# Editing a minibinder against GDP-mannose pyrophosphatase

The target is GDP-mannose pyrophosphatase from Adhaeribacter, or possibly one domain of it. The binding site spans an acidic helical surface, a neighboring strand and the loops around them. The binder is a 75-residue miniprotein.

Target sequence: MKIKERKTVFNGFFRVENVTLEHKGNTLERDLVIPKNGVAALVFDTVKKEYILIEQYRLPAEKPLIEIVAGLVDKEHEKPEETIVREIEEETGYEVDKLEPIRCFYTTPGSYAEKIWLYYAEVSHKSGEGGGVDSEHEDIKTVTYTAEKLFEADFEDAKTLIAVLWEKSKACC

Starting binder sequence: RRRRRLLREIERLASRNRFSIRTLGGRLYLYRGDNFRFAFNGDNDAALFALYEFLKSKDADITLEDLIDFFRRRQ

The predicted pose of the binder on its target:
């Protein structure tokens, strides 16, 4: 397939494009949603031996969801690995001791251009309150899980499920 | 002054093994090319010296797995 034309049809928090494609002499049109990319991390407290997750209201679900720490890649000149360190410290109040990448993946590649850089992080020392930043009007609440609870929980968020399954696979075999 | 010299040597040895290191907020971020591989809190001088000794003891064939195993064995 070959892209012939891009046309912005909405430009708010998300950008929506109508894209004209050529395939085997035929013209196709597709709508493409272009968000900011994301970062997320499964956070483990090495002192308490517990995972730190976040509860926050999610409009598409119309309820609070429990998820791993996450944020948007939205600062100029900030790399994804730097963004997630900042987000962990802002949301949990913990300093990041170790960080390693898990995967980078498309969340919904049919029409949504979001990529997420997913990480595993270890923390041990809390120096702040967490709960997000006032200027972003975030209402974020930390929730802790033992490994047993984490592996048994019914999470409804894809990046959280991926991180938990990755963590479970490290412990198995 | 001694810390800066140690950091420069760590960077030189990492570069021989095709890793680059960036320091930000007291953390060391390790890259291979443009790909982020690992970060850790570098405020512990003993941890920095242990990393230096590890890098110094290896030939130019340090793999990503070797480095991750090194960091995982440290408490």
């Amino acid at each position: 397939m070959k892209i012939k034309e891009r046309k912005t049809v909405f430009n708010g928090f998300f950008r929506v494009e109508n894209v004209t494609l050529e395939h085997k002499g035929n013209t196709l049109e597709r709508d493409l949603v272009i968000p900011k990319n994301g970062v997320a991390a499964l956070v483990f407290d090495t002192v308490k031996k517990e995972y730190i997750l976040i509860e926050q209201y999610r409009l598409p679900a119309e309820k609070p969801l429990i998820e791993i720490v996450a944020g948007l890649v939205d600062k100029e000149h900030e790399k994804p690995e730097e963004t997630i360190v900042r987000e962990i410290e802002e949301e949990t109040g913990y300093e990041v001791d170790k960080l390693e990448p898990i995967r980078c993946f498309y969340t919904t590649p049919g029409s949504y251009a979001e990529k997420i850089w997913l990480y595993y992080a270890e923390v041990s020392h809390k120096s702040g309150e967490g709960g997000g930043v006032d200027s972003e009007h975030e209402d974020i609440k930390t929730v802790t899980y033992t490994a047993e609870k984490l592996f048994e929980a019914d999470f409804e968020d894809a990046k959280t499920l991926i991180a938990v399954l990755w963590e479970k696979s490290k412990a198995c075999c | 002054r001694r810390r800066r010299r140690l950091l420069r040597e760590i960077e030189r040895l990492a570069s021989r093994n095709r890793f680059s290191i960036r320091t930000l907020g007291g953390r060391l971020y390790l890259y291979r090319g443009d790909n982020f591989r690992f970060a850790f809190n570098g405020d512990n001088d003993a941890a920095l010296f242990a990393l230096y000794e590890f890098l110094k003891s290896k030939d130019a064939d340090i793999t990503l797995e070797d480095l991750i195993d090194f960091f995982r064995r440290r408490q």

On the target, the helical part of the site carries E81, E82, V85 and E89, and the strand runs from D97 to P101, with Y119 nearby. The binder faces this surface mainly with three strands. All structures and outcomes here come from a prediction model rather than from measurement, so real binding may differ. Each variant is made from the current lead and compared with it, beginning with the starting design.

Variant 1. F36L is expected to reduce affinity sharply. In the binder's third strand, F36 rests against target E81, L99, P101 and Y119, bridging the helical and strand parts of the site. With leucine, the model finds no reliable binding arrangement. Leucine is still hydrophobic, but it probably lacks the reach and flat surface needed to fill this space.

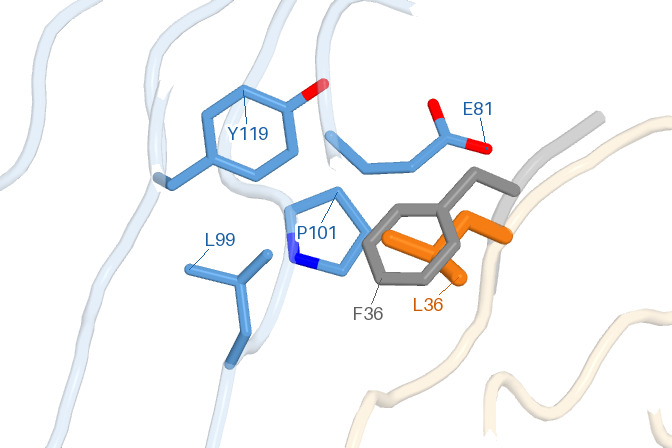
F36L beside target E81, L99, P101 and Y119, with the old side chain in gray, the new one in orange and target residues in blue. In every panel, a dashed line is a polar contact in that particular model; some don't hold up in repeat predictions, and the text doesn't count them.

Variant 2. Y29E, in the binder's second strand, is predicted to be very harmful. The tyrosine lies against target E81, whereas the glutamate variant cannot be placed on the target with confidence. A likely reason is that the edit removes an aromatic surface and brings negative charge toward E81 and E82.

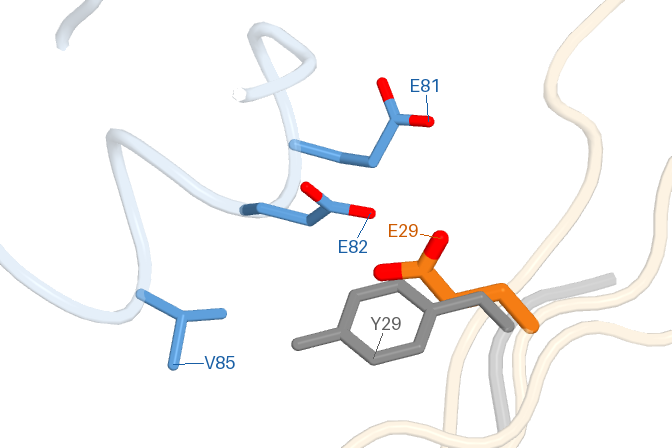
Y29E overlaid on the earlier pose, near target E81, E82 and V85.

Variant 3. With Y29R, the expected loss of affinity is again large. Arginine might seem a good partner for target E81, yet no convincing complex forms. Since both charges fare badly, the tyrosine's ring packing probably matters more here than charge pairing.

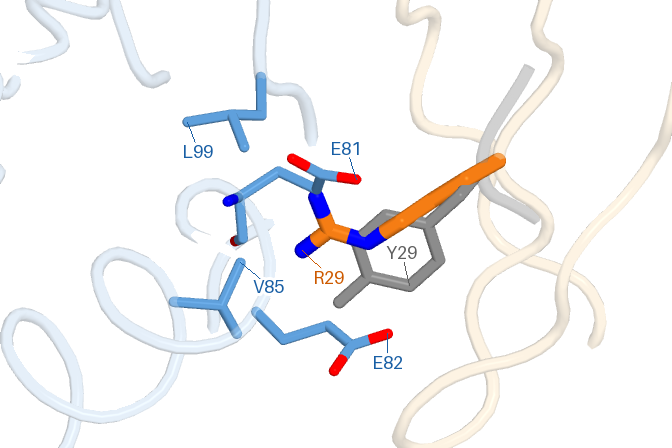
Y29R overlaid on the earlier pose, near target E81, E82, V85 and L99.

Variant 4. Together, Y29W, R37Q, F38Y and A39G are predicted to be harmful. The larger W29 extends its contact from target E81 to E82 and V85. In the third strand, Q37 only grazes the target, Y38 lies against K98 and E100 as phenylalanine does, and G39 keeps the backbone hydrogen bond to L99. Elsewhere, binder R22 loses its salt bridge to E82, R72 loses its bridge to E100, and R27 no longer leans on V96. Those losses may outweigh the added packing, but no single edit can be blamed.

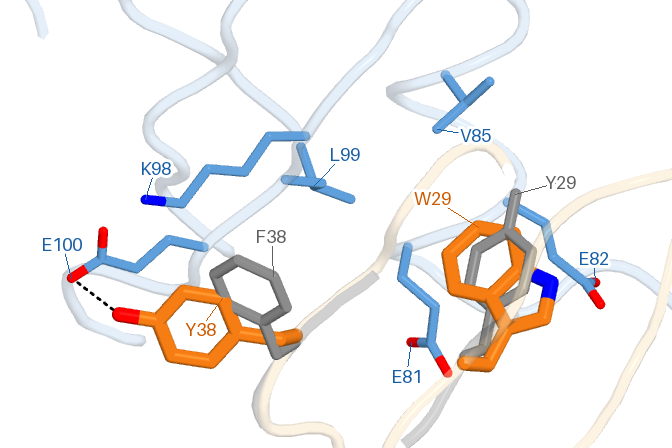
Y29W and F38Y with target E81, E82, V85, K98, L99 and E100.

Variant 5. The combination of R22E, R27K, Y31F and F38V is expected to reduce affinity greatly. The model gives no dependable pose. R22E, in the first strand, removes a like-charge encounter with target K79, but it also puts an acid where arginine pairs with E82. Y31F removes the hydroxyl that bonds to E81. Either could contribute, though their effects cannot be separated from those of the shorter side chains at 27 and 38.

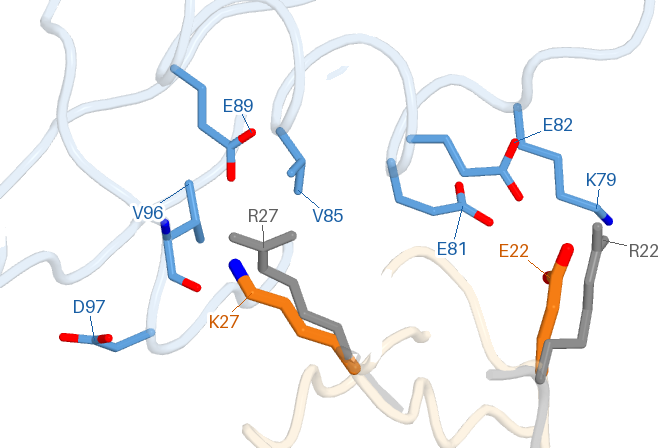
R27K and R22E overlaid on the earlier pose, near target K79, E82, V85, E89 and V96.

Variant 6. R37I is predicted to be harmless, with no clear gain. Arginine and isoleucine both just brush target P101, which suggests that this third-strand side chain contributes little to the interface. The starting design remains the current lead.

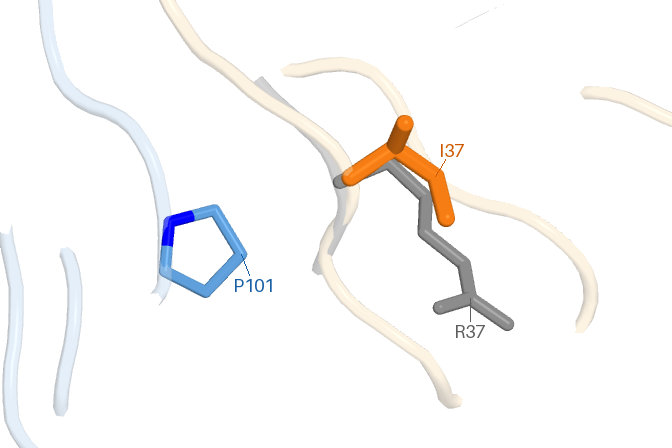
R37I beside target P101.

Variant 7. A large drop in affinity is expected from R27Y. In the second strand, R27 lays its long side chain across target V85 and V96, forms a salt bridge with E89 and hydrogen bonds to the V96 backbone. Tyrosine offers a packing surface but no positive charge, which may be why the model cannot settle on a complex.

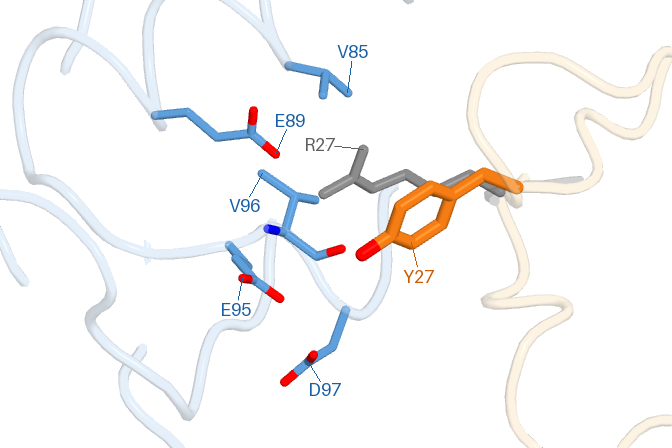
R27Y overlaid on the earlier pose, near target V85, E89 and V96.

Variant 8. R27E is also predicted to be very harmful. The binder's position becomes uncertain, plausibly because attraction to target E89 turns into repulsion. Both replacements point to a need for a long, positively charged side chain here.

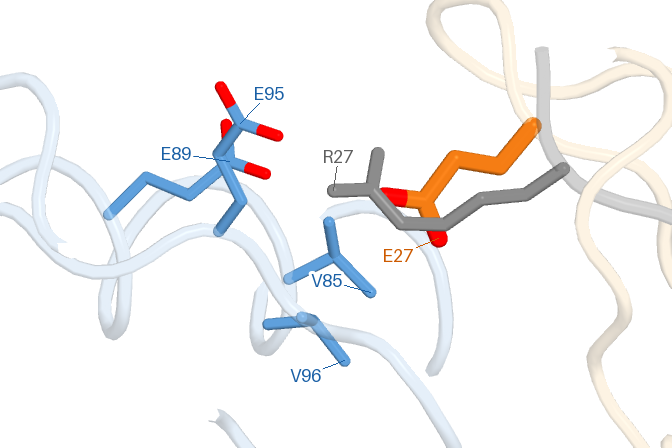
R27E overlaid on the earlier pose, near target V85, E89 and V96.

Variant 9. F38A is expected to enhance affinity greatly. The phenylalanine sits against target K98 and E100, while alanine makes only a glancing contact with L99. Binder A47, in the second helix, now meets target D97, and the salt bridge from R72 to E100 disappears. Removing the bulky ring may let the binder settle more comfortably along the target strand, even at the cost of some contacts. This variant becomes the current lead, and F38A is carried forward.

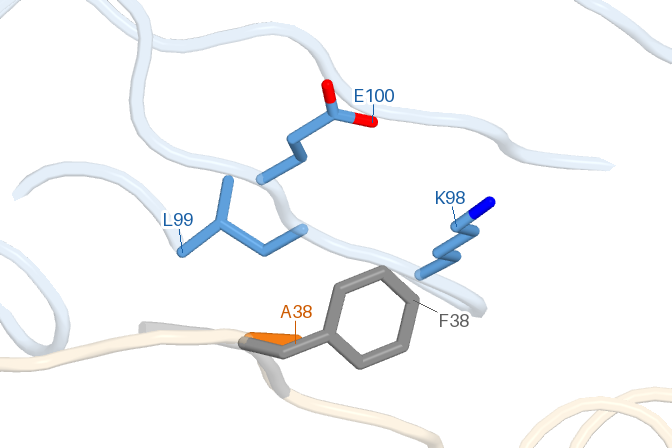
F38A with target K98, L99 and E100.

Variant 10. Q75R leaves predicted affinity about the same. Neither side chain makes a lasting contact with the target from this position at the binder's C-terminus. The edit is not retained here.

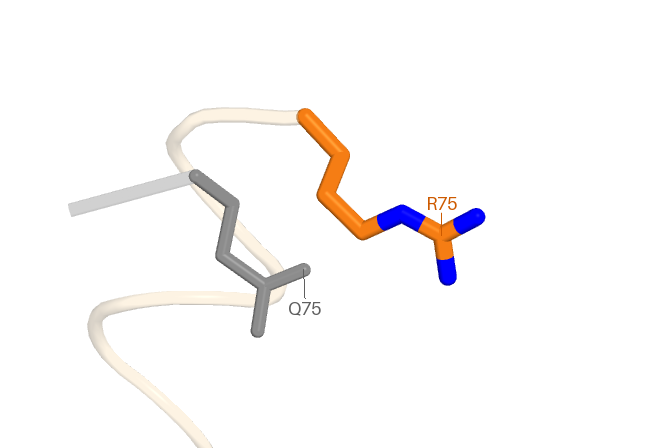
Q75R with the old binder overlaid on the new pose and no target residue close enough to draw.

Variant 11. On its own, Y31F is predicted to be harmful. Y31, in the second strand, both hydrogen bonds to target E81 and presses against it, whereas phenylalanine hardly reaches it. The two side chains differ only by a hydroxyl, so that group appears to hold the ring against the glutamate.

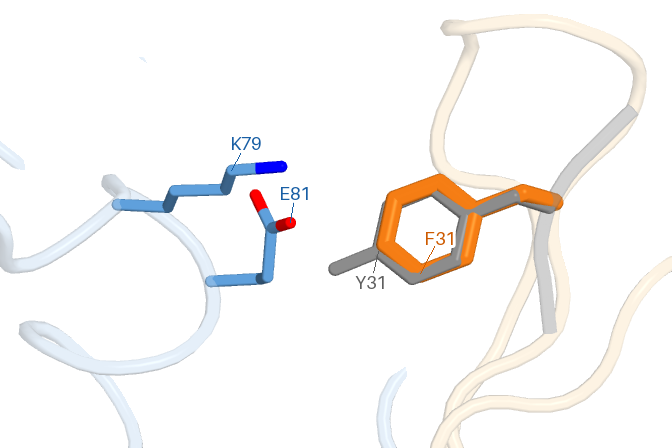
Y31F beside target K79 and E81.

Variant 12. F36L, now in the F38A background, is expected to reduce affinity substantially. This time there is a pose to inspect. Leucine keeps contact with target E81 and P101 but loses L99 and Y119, and binder Y29 comes away from E82. A new hydrogen bond from binder N44 to D97 does not make up the difference. This supports the inference that leucine underfills the space occupied by F36.

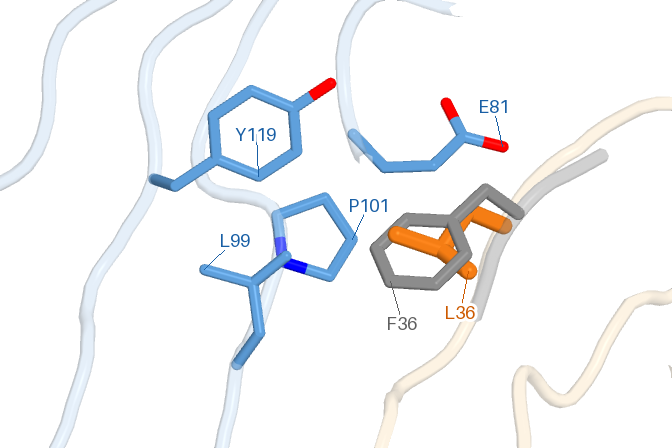
F36L with target E81, L99, P101 and Y119.

Variant 13. F36Y, F40R, N41H and A47L are jointly predicted to be very harmful. No trustworthy arrangement emerges. Tyrosine adds a polar group to the largely hydrophobic F36 contact, and arginine puts positive charge where F40 rests on target K98. Histidine and leucine add bulk by target D97, which both N41 and A47 touch and with which N41 shares a backbone hydrogen bond. Any of these changes could be responsible.

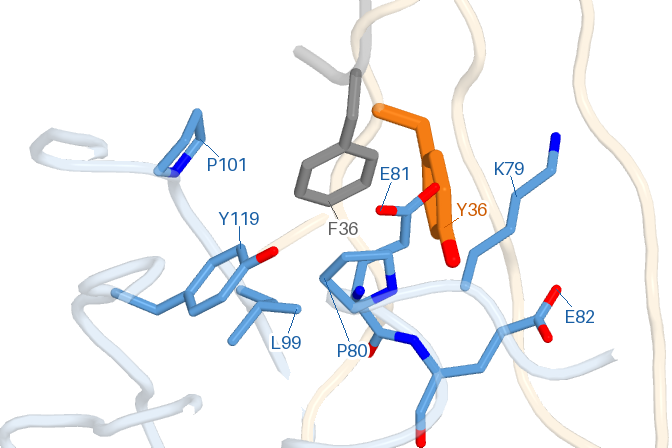
F36Y overlaid on the earlier pose, near target E81, L99, P101 and Y119.

Variant 14. The model expects A39V to reduce affinity. Valine preserves the backbone hydrogen bond to target L99 and adds side-chain packing against the same residue, so the contacts do not explain the loss. Branching close to the backbone may fit poorly where the binder and target strands pair.

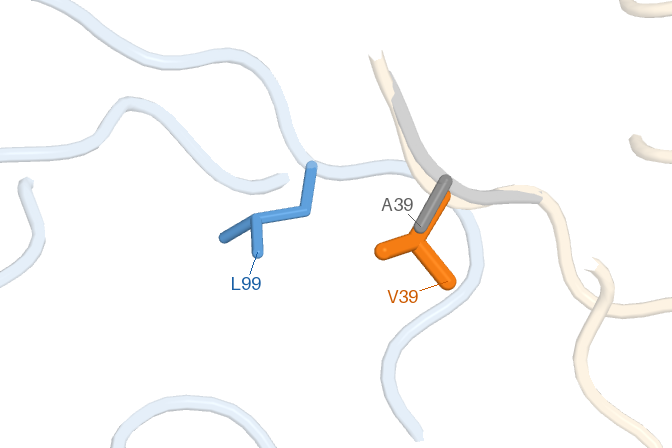
A39V beside target L99.

Variant 15. For A38Q, the prediction is a steep loss of affinity. Glutamine reaches target E100, which alanine leaves alone, and binder N44 gains a hydrogen bond to D97. Both phenylalanine and glutamine contact E100 and both fare far worse than alanine, suggesting that bulk here hinders the fit between the strands.

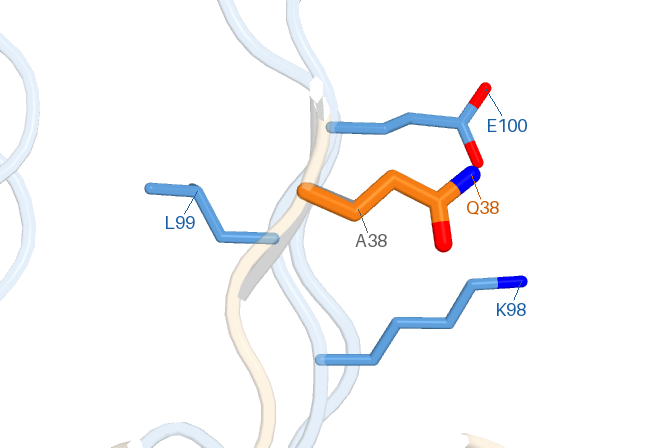
A38Q with target K98, L99 and E100.

Variant 16. R37P is predicted to be severely harmful. The arginine only skims target P101, yet with proline the complex is no longer well defined. Since isoleucine is tolerated, the cause probably lies in the backbone. Proline lacks an amide hydrogen and could distort the strand that carries F36 and A39.

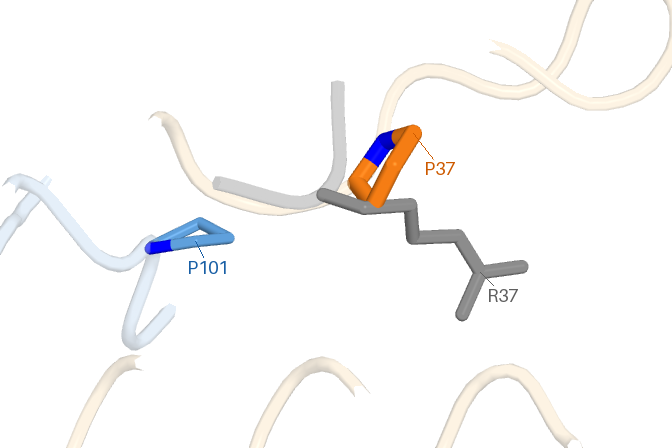
R37P overlaid on the earlier pose, near target P101.

Variant 17. As a set, R27K, A39M, R72A and Q75R are predicted to be helpful. K27 keeps the salt bridge to target E89 and lies across V85 and V96, though arginine's hydrogen bond to the V96 backbone is gone. M39 retains the backbone bond to L99 and adds packing against V96 and L99, perhaps because its flexible, unbranched chain fits where valine's does not. Binder N41 also gains a hydrogen bond to target E95. Positions 72 and 75 have no persistent target contact before or after. The gain cannot be assigned to any one edit, and all are carried forward.

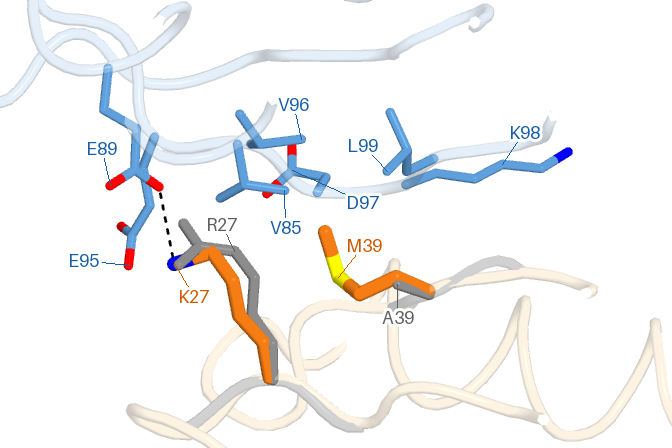
R27K and A39M with target V85, E89, V96 and L99.

Variant 17 is the best design overall, carrying R27K, F38A, A39M, R72A and Q75R. Its interface is modelled with confidence, and its predicted affinity is far better than that of the starting design.

Final binder sequence: RRRRRLLREIERLASRNRFSIRTLGGKLYLYRGDNFRAMFNGDNDAALFALYEFLKSKDADITLEDLIDFFARRR

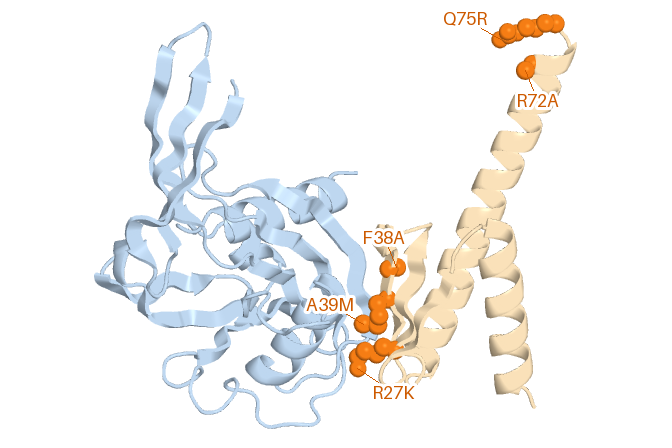
The final complex, with the target in pale blue, the binder in pale orange and side chains that differ from the start as orange spheres.

Along the target's acidic helix, the predictions favor a mixture of aromatic and basic side chains. Binder position 27 suits arginine or lysine, which can cross V85 and pair with E89. Tyrosine is favored at 29 for packing on E81 and E82, and at 31 for its hydrogen bond to E81. R22 and L24 also meet E82 in the final model, though neither is tested alone.

Along the target strand, the predictions favor backbone pairing from binder positions 39 and 41 to L99 and D97, with phenylalanine at 36 reaching L99, P101 and Y119. Position 38 does best as a small alanine. Methionine at 39 fits against V96 and L99, although its evidence comes only from a combined variant. F40 on K98 and A47 on D97 complete this side.

The predictions argue against leucine at 36, charged replacements at 29, loss of the positive charge at 27 or the hydroxyl at 31, proline at 37, bulk at 38 and valine at 39. Extra contacts do not by themselves improve predicted affinity, and the largest gain from a single edit comes from making a side chain smaller.